Researcher: The target is small ribosomal subunit protein uS15: MSITAERKQELITEYATKAGDTGSPEVQVAVLSERISNLTNHFKSHKKDNHSRRGLLKMVSQRRRLLDYLKEVNHSRYQVLIEKLGLRR

The starting binder is this nanobody, numbered sequentially along its chain: DVQLVESGGGLVQPGGSLRLSCAASGDVLIRYNMGWYRQAPGKQRELVATIYTNGNTKYADSVKGRFTISRDNAKNTVYLQMNSLRPEDTAVYYCNAARRRVGRPPENYWGQGTLVTVSS

Here is the predicted structure of the unmutated complex.
């Protein structure tokens, strides 16, 4: 896995929208963003890993779908999230 | 520009209490996760408590139930209420502002520290 259970729990704590939130778009996007970043760094050293490249593309698509969903249902929450993650650029 | 200034350290007897303050510049508290770390002589700096921008908190096991991190966004100040102090809590306490944005290096800013001595 590209993320430890301990690190995942830290992200849940940081991005939870209410007590017990382990699955909101905010938490899911935060976890995906960490995994995408780790895997992208992997490719700087292992350019020929085609299996991992497919996994990266799937995660990027999944994150886009979650962000689009959040933007549609609650634009204010969407803006907070992308600013906090630095994705507006 | 991030500026952090700690205050409230001092000498206290075991079982006593202290309240540390960290005055932060501008809008730091709404942009950065805030934390308290401590470093005893000859030891590595260790996390004591974190308060995230959403208000959630995290504590080191060694301080749970004794220390409380809080903030007042209107005053741009983070606090550490330290109760039931023990000699092993003796350290320099540092305020930290941190954030981790996608595709960028982690950001960490530190104050100069405030000394807490717990001694009979």
């Amino acid at each position: 896995m590209s993320i430890t259970a301990e690190r995942k729990q830290e992200l849940i704590t940081e991005y939870a929208t209410k007590a017990g939130d382990t699955g909101s778009p905010e938490v899911q996007v935060a976890v995906l963003s960490e995994r995408i970043s780790n895997l992208t760094n992997h490719f700087k050293s292992h350019k020929k890993d085609n299996h991992s490249r497919r996994g990266l593309l799937k995660m990027v698509s999944q994150r886009r779908r979650l962000l689009d969903y959040l933007k549609e249902v609650n634009h204010s929450r969407y803006q907070v999230l992308i600013e906090k993650l630095g994705l507006r650029r | 520009d991030v500026q952090l200034v700690e205050s409230g350290g001092g000498l206290v007897q075991p079982g006593g209490s202290l309240r540390l303050s960290c005055a932060a510049s501008g809008d730091v508290l709404i942009r950065y996760n805030m934390g308290w770390y401590r470093q005893a002589p000859g030891k590595q700096r260790e996390l004591v408590a974190t308060i995230y921008t959403n208000g959630n908190t995290k504590y080191a096991d060694s301080v749970k139930g004794r220390f409380t991190i809080s903030r007042d966004n209107a005053k741009n100040t983070v606090y550490l209420q330290m109760n039931s102090l023990r000699p092993e809590d003796t350290a320099v306490y540092y305020c930290n502002a941190a954030r981790r944005r996608v595709g960028r290096p982690p950001e960490n800013y530190w104050g100069q520290g405030t000394l807490v001595t717990v001694s009979s």

Modeller: The structures and effects discussed here are all computational predictions, not measurements.

Researcher: What does N54E, in the binder's CDR2, do in the first round?

Modeller: It is predicted to be strongly deleterious. N54 hydrogen-bonds to the backbone of target T13, E14 and A16, where a helix gives way to a loop. With glutamate, no reliable bound arrangement emerges. It is longer, cannot donate hydrogen bonds and brings negative charge toward backbone oxygens, any of which could explain the loss. The starting design remains the reference, the best so far.

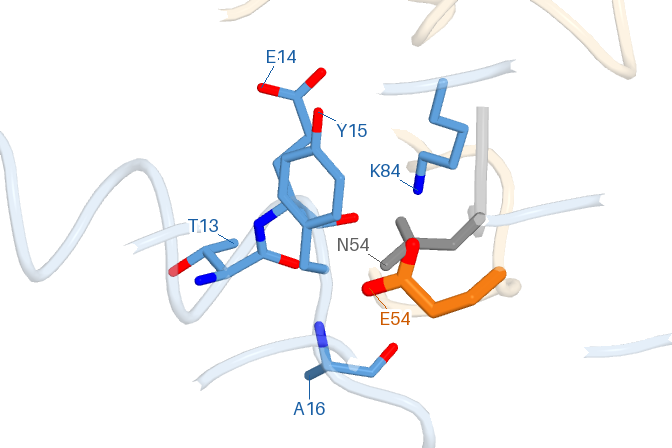
N54E beside target T13, E14 and A16, with the old side chain gray, the new one orange and target residues blue. In every panel, a dashed line is a polar contact in that particular model; the text goes by what most predictions agree on, which may be fewer bonds.

Researcher: And V102I, in CDR3?

Modeller: Computed binding goes down. V102 rests against target L85 and L87 and makes a backbone-to-backbone hydrogen bond with L85. Isoleucine keeps all that and reaches target S33, while binder R104 loses its hydrogen bond to the target G86 backbone. These small changes don't clearly explain the drop. Valine stays.

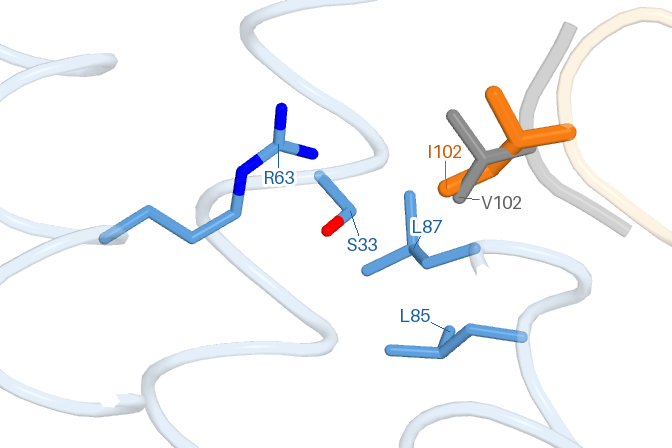
V102I with target S33, L85 and L87.

Researcher: What if V102I comes together with N56H in CDR2?

Modeller: The pair is predicted to destabilize the complex. The binder shifts: H56 lies against target K18 instead of bonding to the T13 backbone, and I102 moves to target L11, A30, S33 and E34. Binder R100 gains a backbone hydrogen bond to target R7, but binder N33, T53 and K58 lose their links to target E14, K84 and E10, respectively. Histidine's own share is unclear, and neither edit is kept.

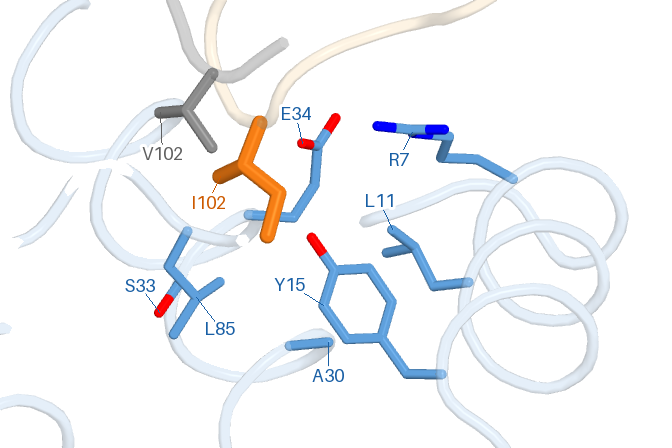
V102I near target L11, A30, S33 and E34, with the old binder laid onto the new pose.

Researcher: How does T53I fare in CDR2?

Modeller: It is predicted to be deleterious, so it is dropped. The threonine hydroxyl hydrogen-bonds to target K84, whereas isoleucine can only lean against that lysine. The R104 bond to target G86 goes too. Nonpolar contact seems a poor substitute for the polar one here.

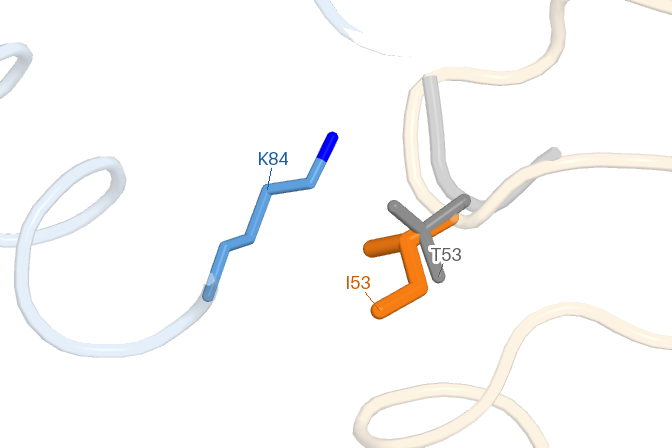
T53I beside target K84.

Researcher: What about A98L in CDR3?

Modeller: The prediction is neutral, leaving the reference unchanged. Neither alanine nor leucine makes lasting contact with the target. Elsewhere, binder N56 settles against target T13, while R100 loses its salt bridge to target E34 and R104 its bond to target G86. Those links may therefore matter little.

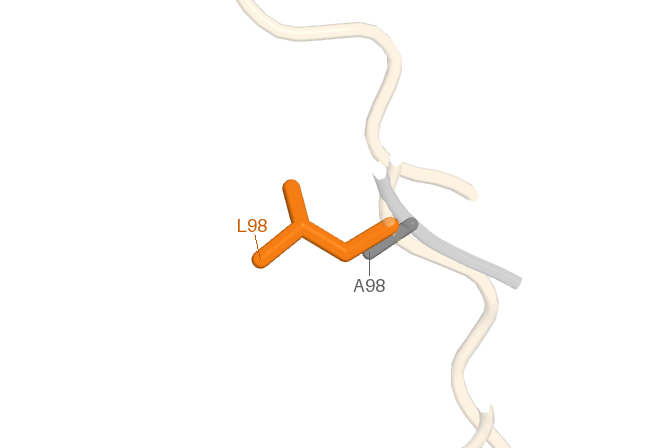
A98L, with no target residue close enough to be drawn.

Researcher: The next round has Y52K, in CDR2.

Modeller: Computed binding falls sharply, and the edit is discarded. The Y52 ring lies across target T13 and E14; with lysine, the binder has no dependable placement. A positive charge might seem suited to these acidic surroundings, but a flexible chain probably cannot replace the ring's broad, flat surface.

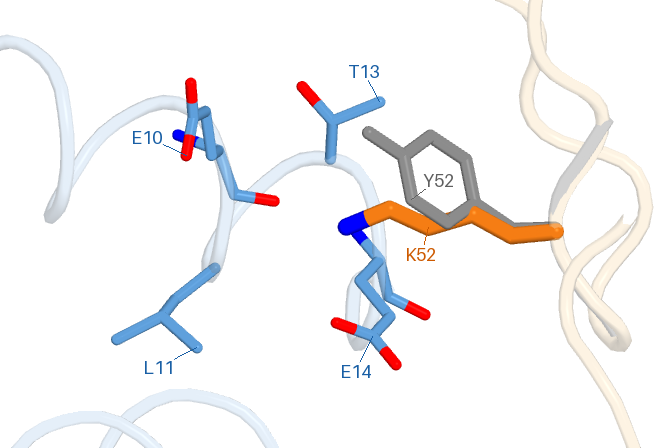
Y52K near target E10, T13 and E14, laid onto the reference pose.

Researcher: What happens with N56D?

Modeller: It is predicted to destabilize the complex severely. N56 hydrogen-bonds to the target T13 backbone, and the aspartate variant finds no convincing way to dock. The side chains are nearly the same shape, which points to the lost donor group or the added negative charge. Asparagine stays.

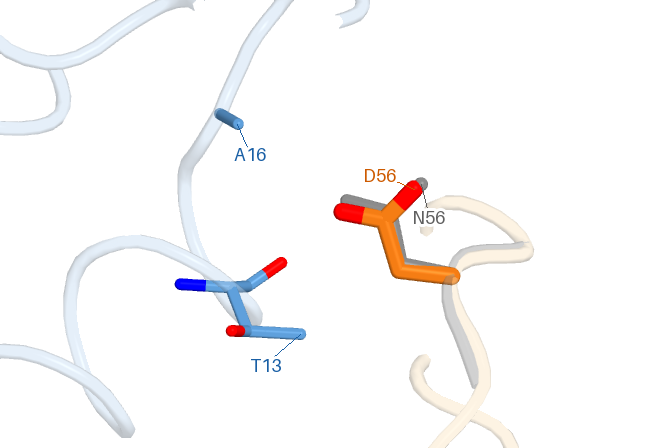
N56D near target T13 and A16, laid onto the reference pose.

Researcher: And Y52S?

Modeller: This is predicted to be highly deleterious, again with no well-defined complex, and is not kept. Serine offers a hydroxyl but is too small to cover target T13 and E14 as tyrosine does. As with lysine, the missing ring is the likely cause.

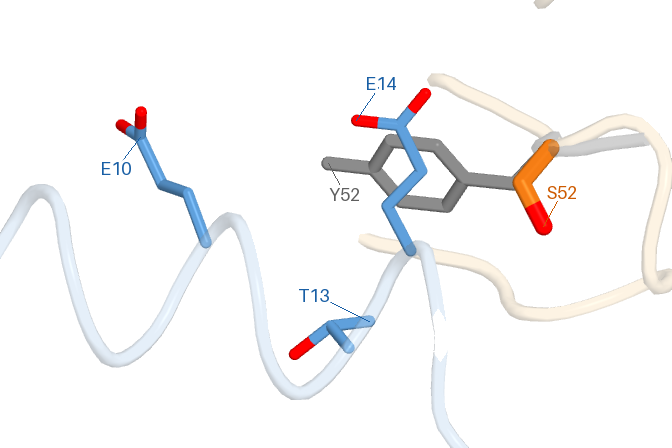
Y52S near target E10, T13 and E14, laid onto the reference pose.

Researcher: How about T53E together with V102M?

Modeller: Together they lower computed binding. E53 turns the hydrogen bond with target K84 into a salt bridge. M102 keeps the backbone bond to target L85 and the contact with L87, but trades packing against L85 for S33. Binder N56 gains contact with target T13, and R104 lets go of target G86. Neither edit can be blamed alone, and the new salt bridge isn't enough to carry the pair forward.

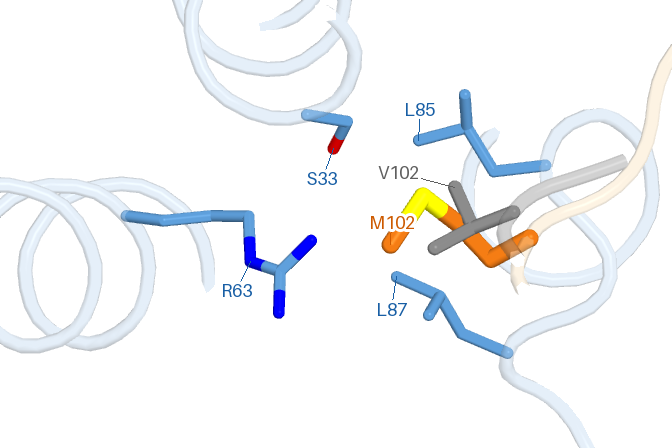
V102M with target S33, L85 and L87.

Researcher: What does R100N do in CDR3?

Modeller: Computed binding is essentially unchanged, so the reference stands. R100 forms a salt bridge with target E34 but also sits near the like-charged target R7. Asparagine merely grazes target R7 and K84, so losing an attraction and a repulsion together may roughly cancel out.

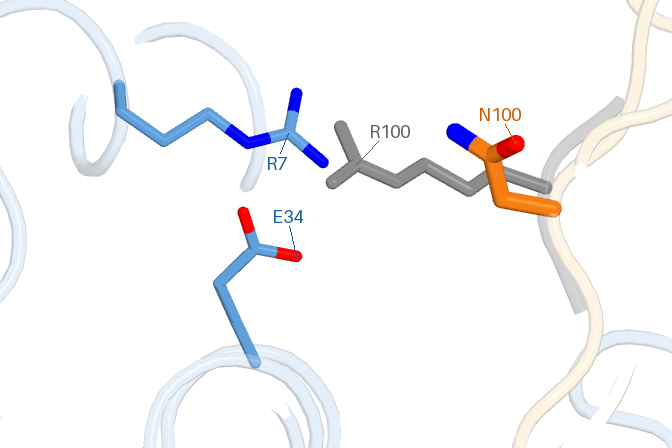
R100N near target R7 and E34.

Researcher: And Y52F?

Modeller: It is predicted to be neutral. Phenylalanine still covers target T13 and E14 and also touches E10. Taken with the lysine and serine results, this suggests that the ring matters and the hydroxyl is dispensable. With nothing gained, tyrosine remains.

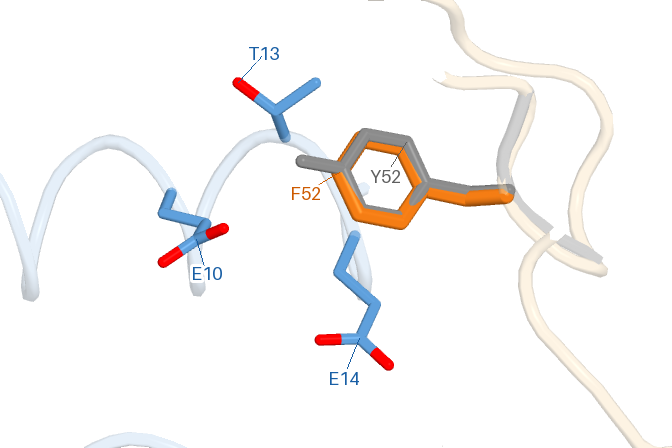
Y52F against target E10, T13 and E14.

Researcher: This round combines N33I in CDR1 with R101Y in CDR3.

Modeller: A large destabilization is predicted, and both are dropped. In the reference, binder N33 hydrogen-bonds to target E14, and R101 lies along target L85 and G86. The variant has no trustworthy bound position. Isoleucine cannot make that hydrogen bond and tyrosine may fit poorly, but their effects can't be separated.

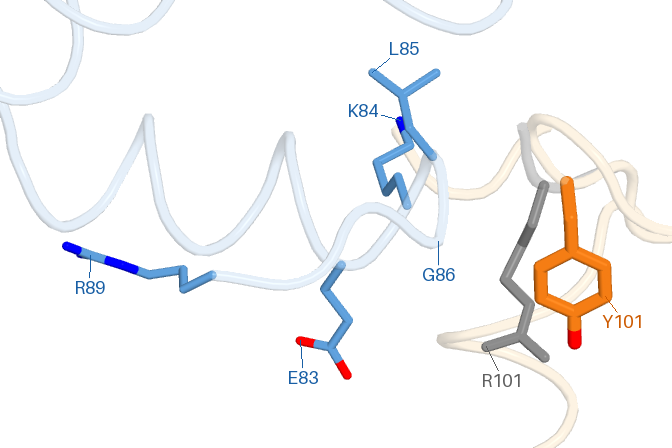
R101Y near target E83, K84, L85 and G86.

Researcher: What comes of V102Y?

Modeller: It is predicted to be beneficial and becomes the reference. Tyrosine keeps valine's packing and backbone bond with target L85, leaves L87, and extends along the target helix bearing S33, E34 and S37, hydrogen-bonding to E34. Binder R100 now bonds to target S37, away from both E34 and the repulsive R7, and R104 loses its bond to target G86. A long ring with a polar tip seems to suit this partly polar surface better than an aliphatic side chain.

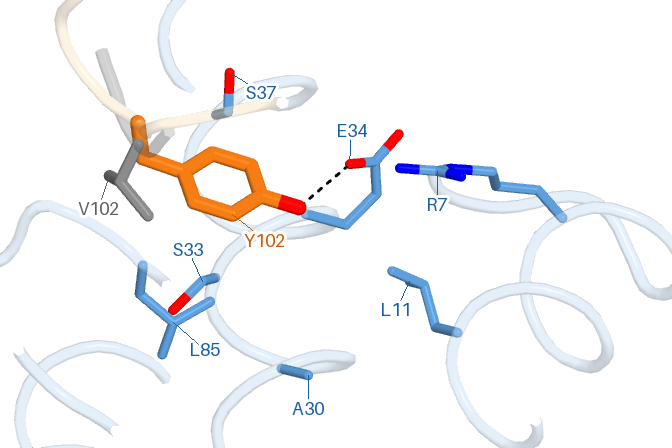
V102Y with target S33, E34, S37 and L85.

Researcher: And G103F, next door, on that background?

Modeller: Computed binding goes up, making this the new reference. Glycine had no persistent contact. Phenylalanine nestles against target R63, L85, G86 and L87 and adds its own backbone bond to L85, probably covering a largely nonpolar patch that was underused. Binder R104 regains its bond to target G86, and N56 and K58 pack against target T13 and E10. The gain comes despite T53 losing its bond to target K84 and Y102 its packing against target S37 and L85.

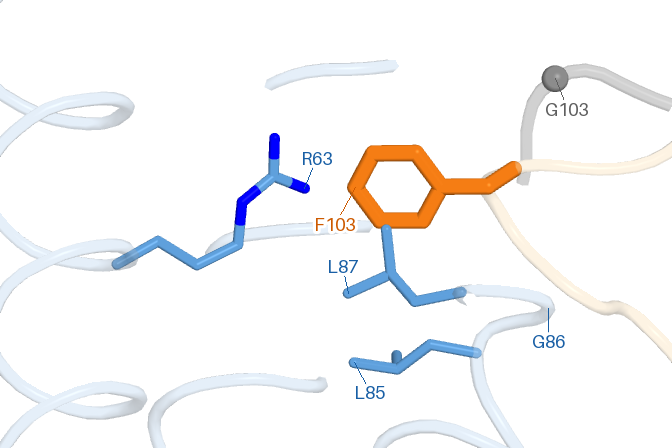
G103F with target R63, L85, G86 and L87.

Researcher: What about R101P with R104A, on either side of those residues?

Modeller: The pair is predicted to stabilize the complex, and both join the reference. By now R101 has a salt bridge to target E83 and lies along K84, L85 and G86; proline touches only L85. R104 bonded to the target G86 backbone, whereas alanine just brushes L85 and G86. Binder R99 gains a hydrogen bond to the target E83 backbone, while R100 loses its bond to target S37. Proline may stiffen the loop, or shedding positive charge may help near the target's basic tail, but neither edit can be credited alone.

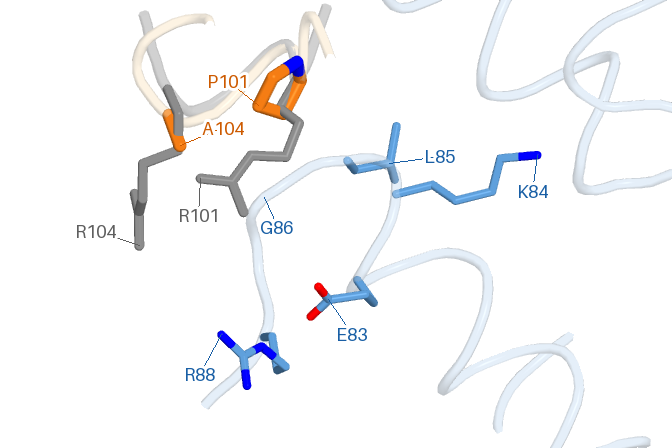
R101P and R104A near target E83, K84, L85, G86 and R88.

Researcher: How does R99N with P101L compare?

Modeller: Computed binding drops steeply, so the reference holds. R99 engages target E83 through a salt bridge and a hydrogen bond to its backbone, and P101 sits against target L85. After the edits, no credible complex is modelled. Asparagine lacks arginine's reach and charge, and leucine lacks proline's rigidity; either or both could be responsible.

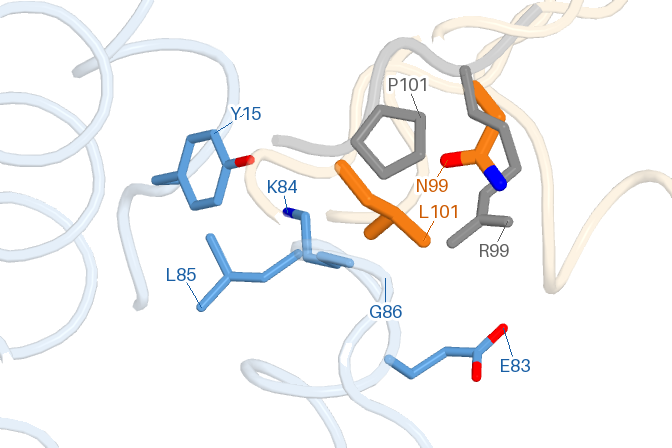
R99N and P101L near target E83, K84 and L85, laid onto the reference pose.

Researcher: And Y102H?

Modeller: It is predicted to be strongly deleterious, and tyrosine is retained. Like tyrosine, histidine lies against target S33 and E34 and hydrogen-bonds to E34 and the L85 backbone. It even adds packing with L85, while binder F103 exchanges target G86 for S33. The contacts don't explain so large a loss, though a smaller, more polar ring may fill the site less well.

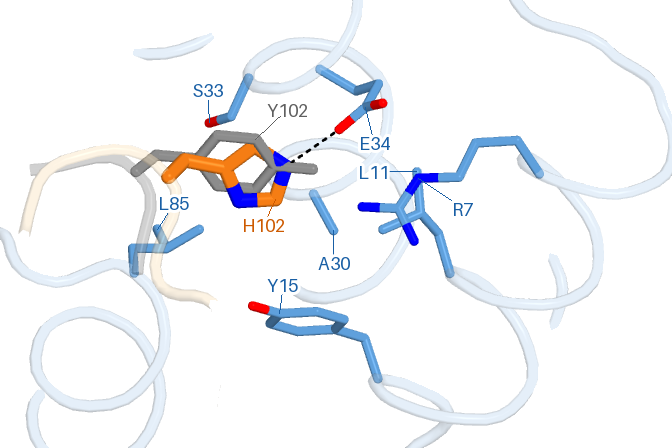
Y102H with target S33, E34 and L85.

Researcher: What does A104N do?

Modeller: Computed binding goes down, and alanine stays. Where alanine only skims the target, asparagine restores a hydrogen bond to the target G86 backbone. That doesn't account for the decline, although the bond may not repay the cost of stripping water from a polar group.

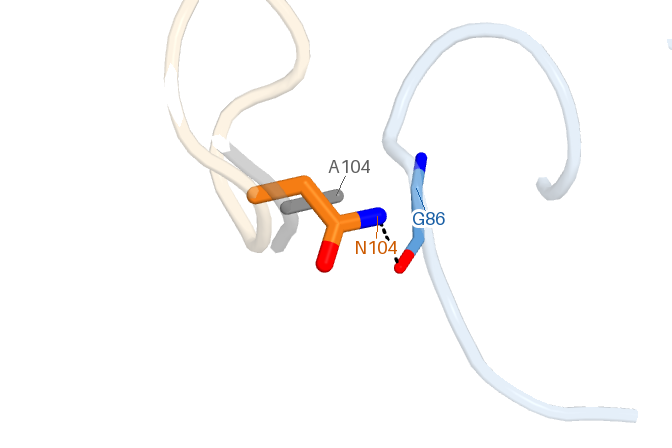
A104N beside target G86.

Researcher: Which design is best overall?

Modeller: The one carrying R101P, V102Y, G103F and R104A, which is predicted to bind far better than the start, with a confidently modelled interface.

Its sequence is: DVQLVESGGGLVQPGGSLRLSCAASGDVLIRYNMGWYRQAPGKQRELVATIYTNGNTKYADSVKGRFTISRDNAKNTVYLQMNSLRPEDTAVYYCNAARRPYFAPPENYWGQGTLVTVSS

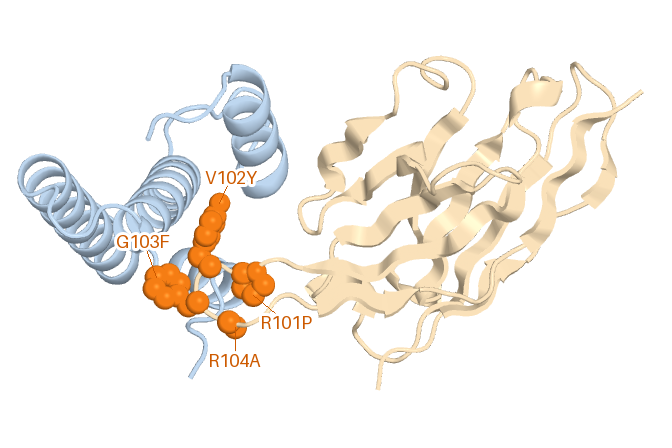
The whole final complex, with the target pale blue, the binder pale orange and side chains that differ from the start as orange spheres.

Researcher: So what does this target want from a binder?

Modeller: Around target E10 to A16, the predictions favor keeping the starting residues: an aromatic ring at binder position 52, and neutral amides at 54 and 56 for hydrogen bonds to the target backbone. Binder N33 and K58 complement target E14 and E10, though neither is tested alone.

In CDR3, they favor tyrosine at 102 against target S33 and E34, and phenylalanine at 103 against target R63 and L85 to L87, both with backbone bonds to L85. Proline at 101 and alanine at 104 are favored as a pair, with binder R99 and R31 forming salt bridges to target E83. Binder positions 98 and 100 look more tolerant.

The predictions argue against acidic residues at binder positions 54 and 56, losing the ring at 52, isoleucine at 53 or 102, histidine at 102 and asparagine at 104. An extra hydrogen bond or salt bridge does not by itself guarantee better computed binding.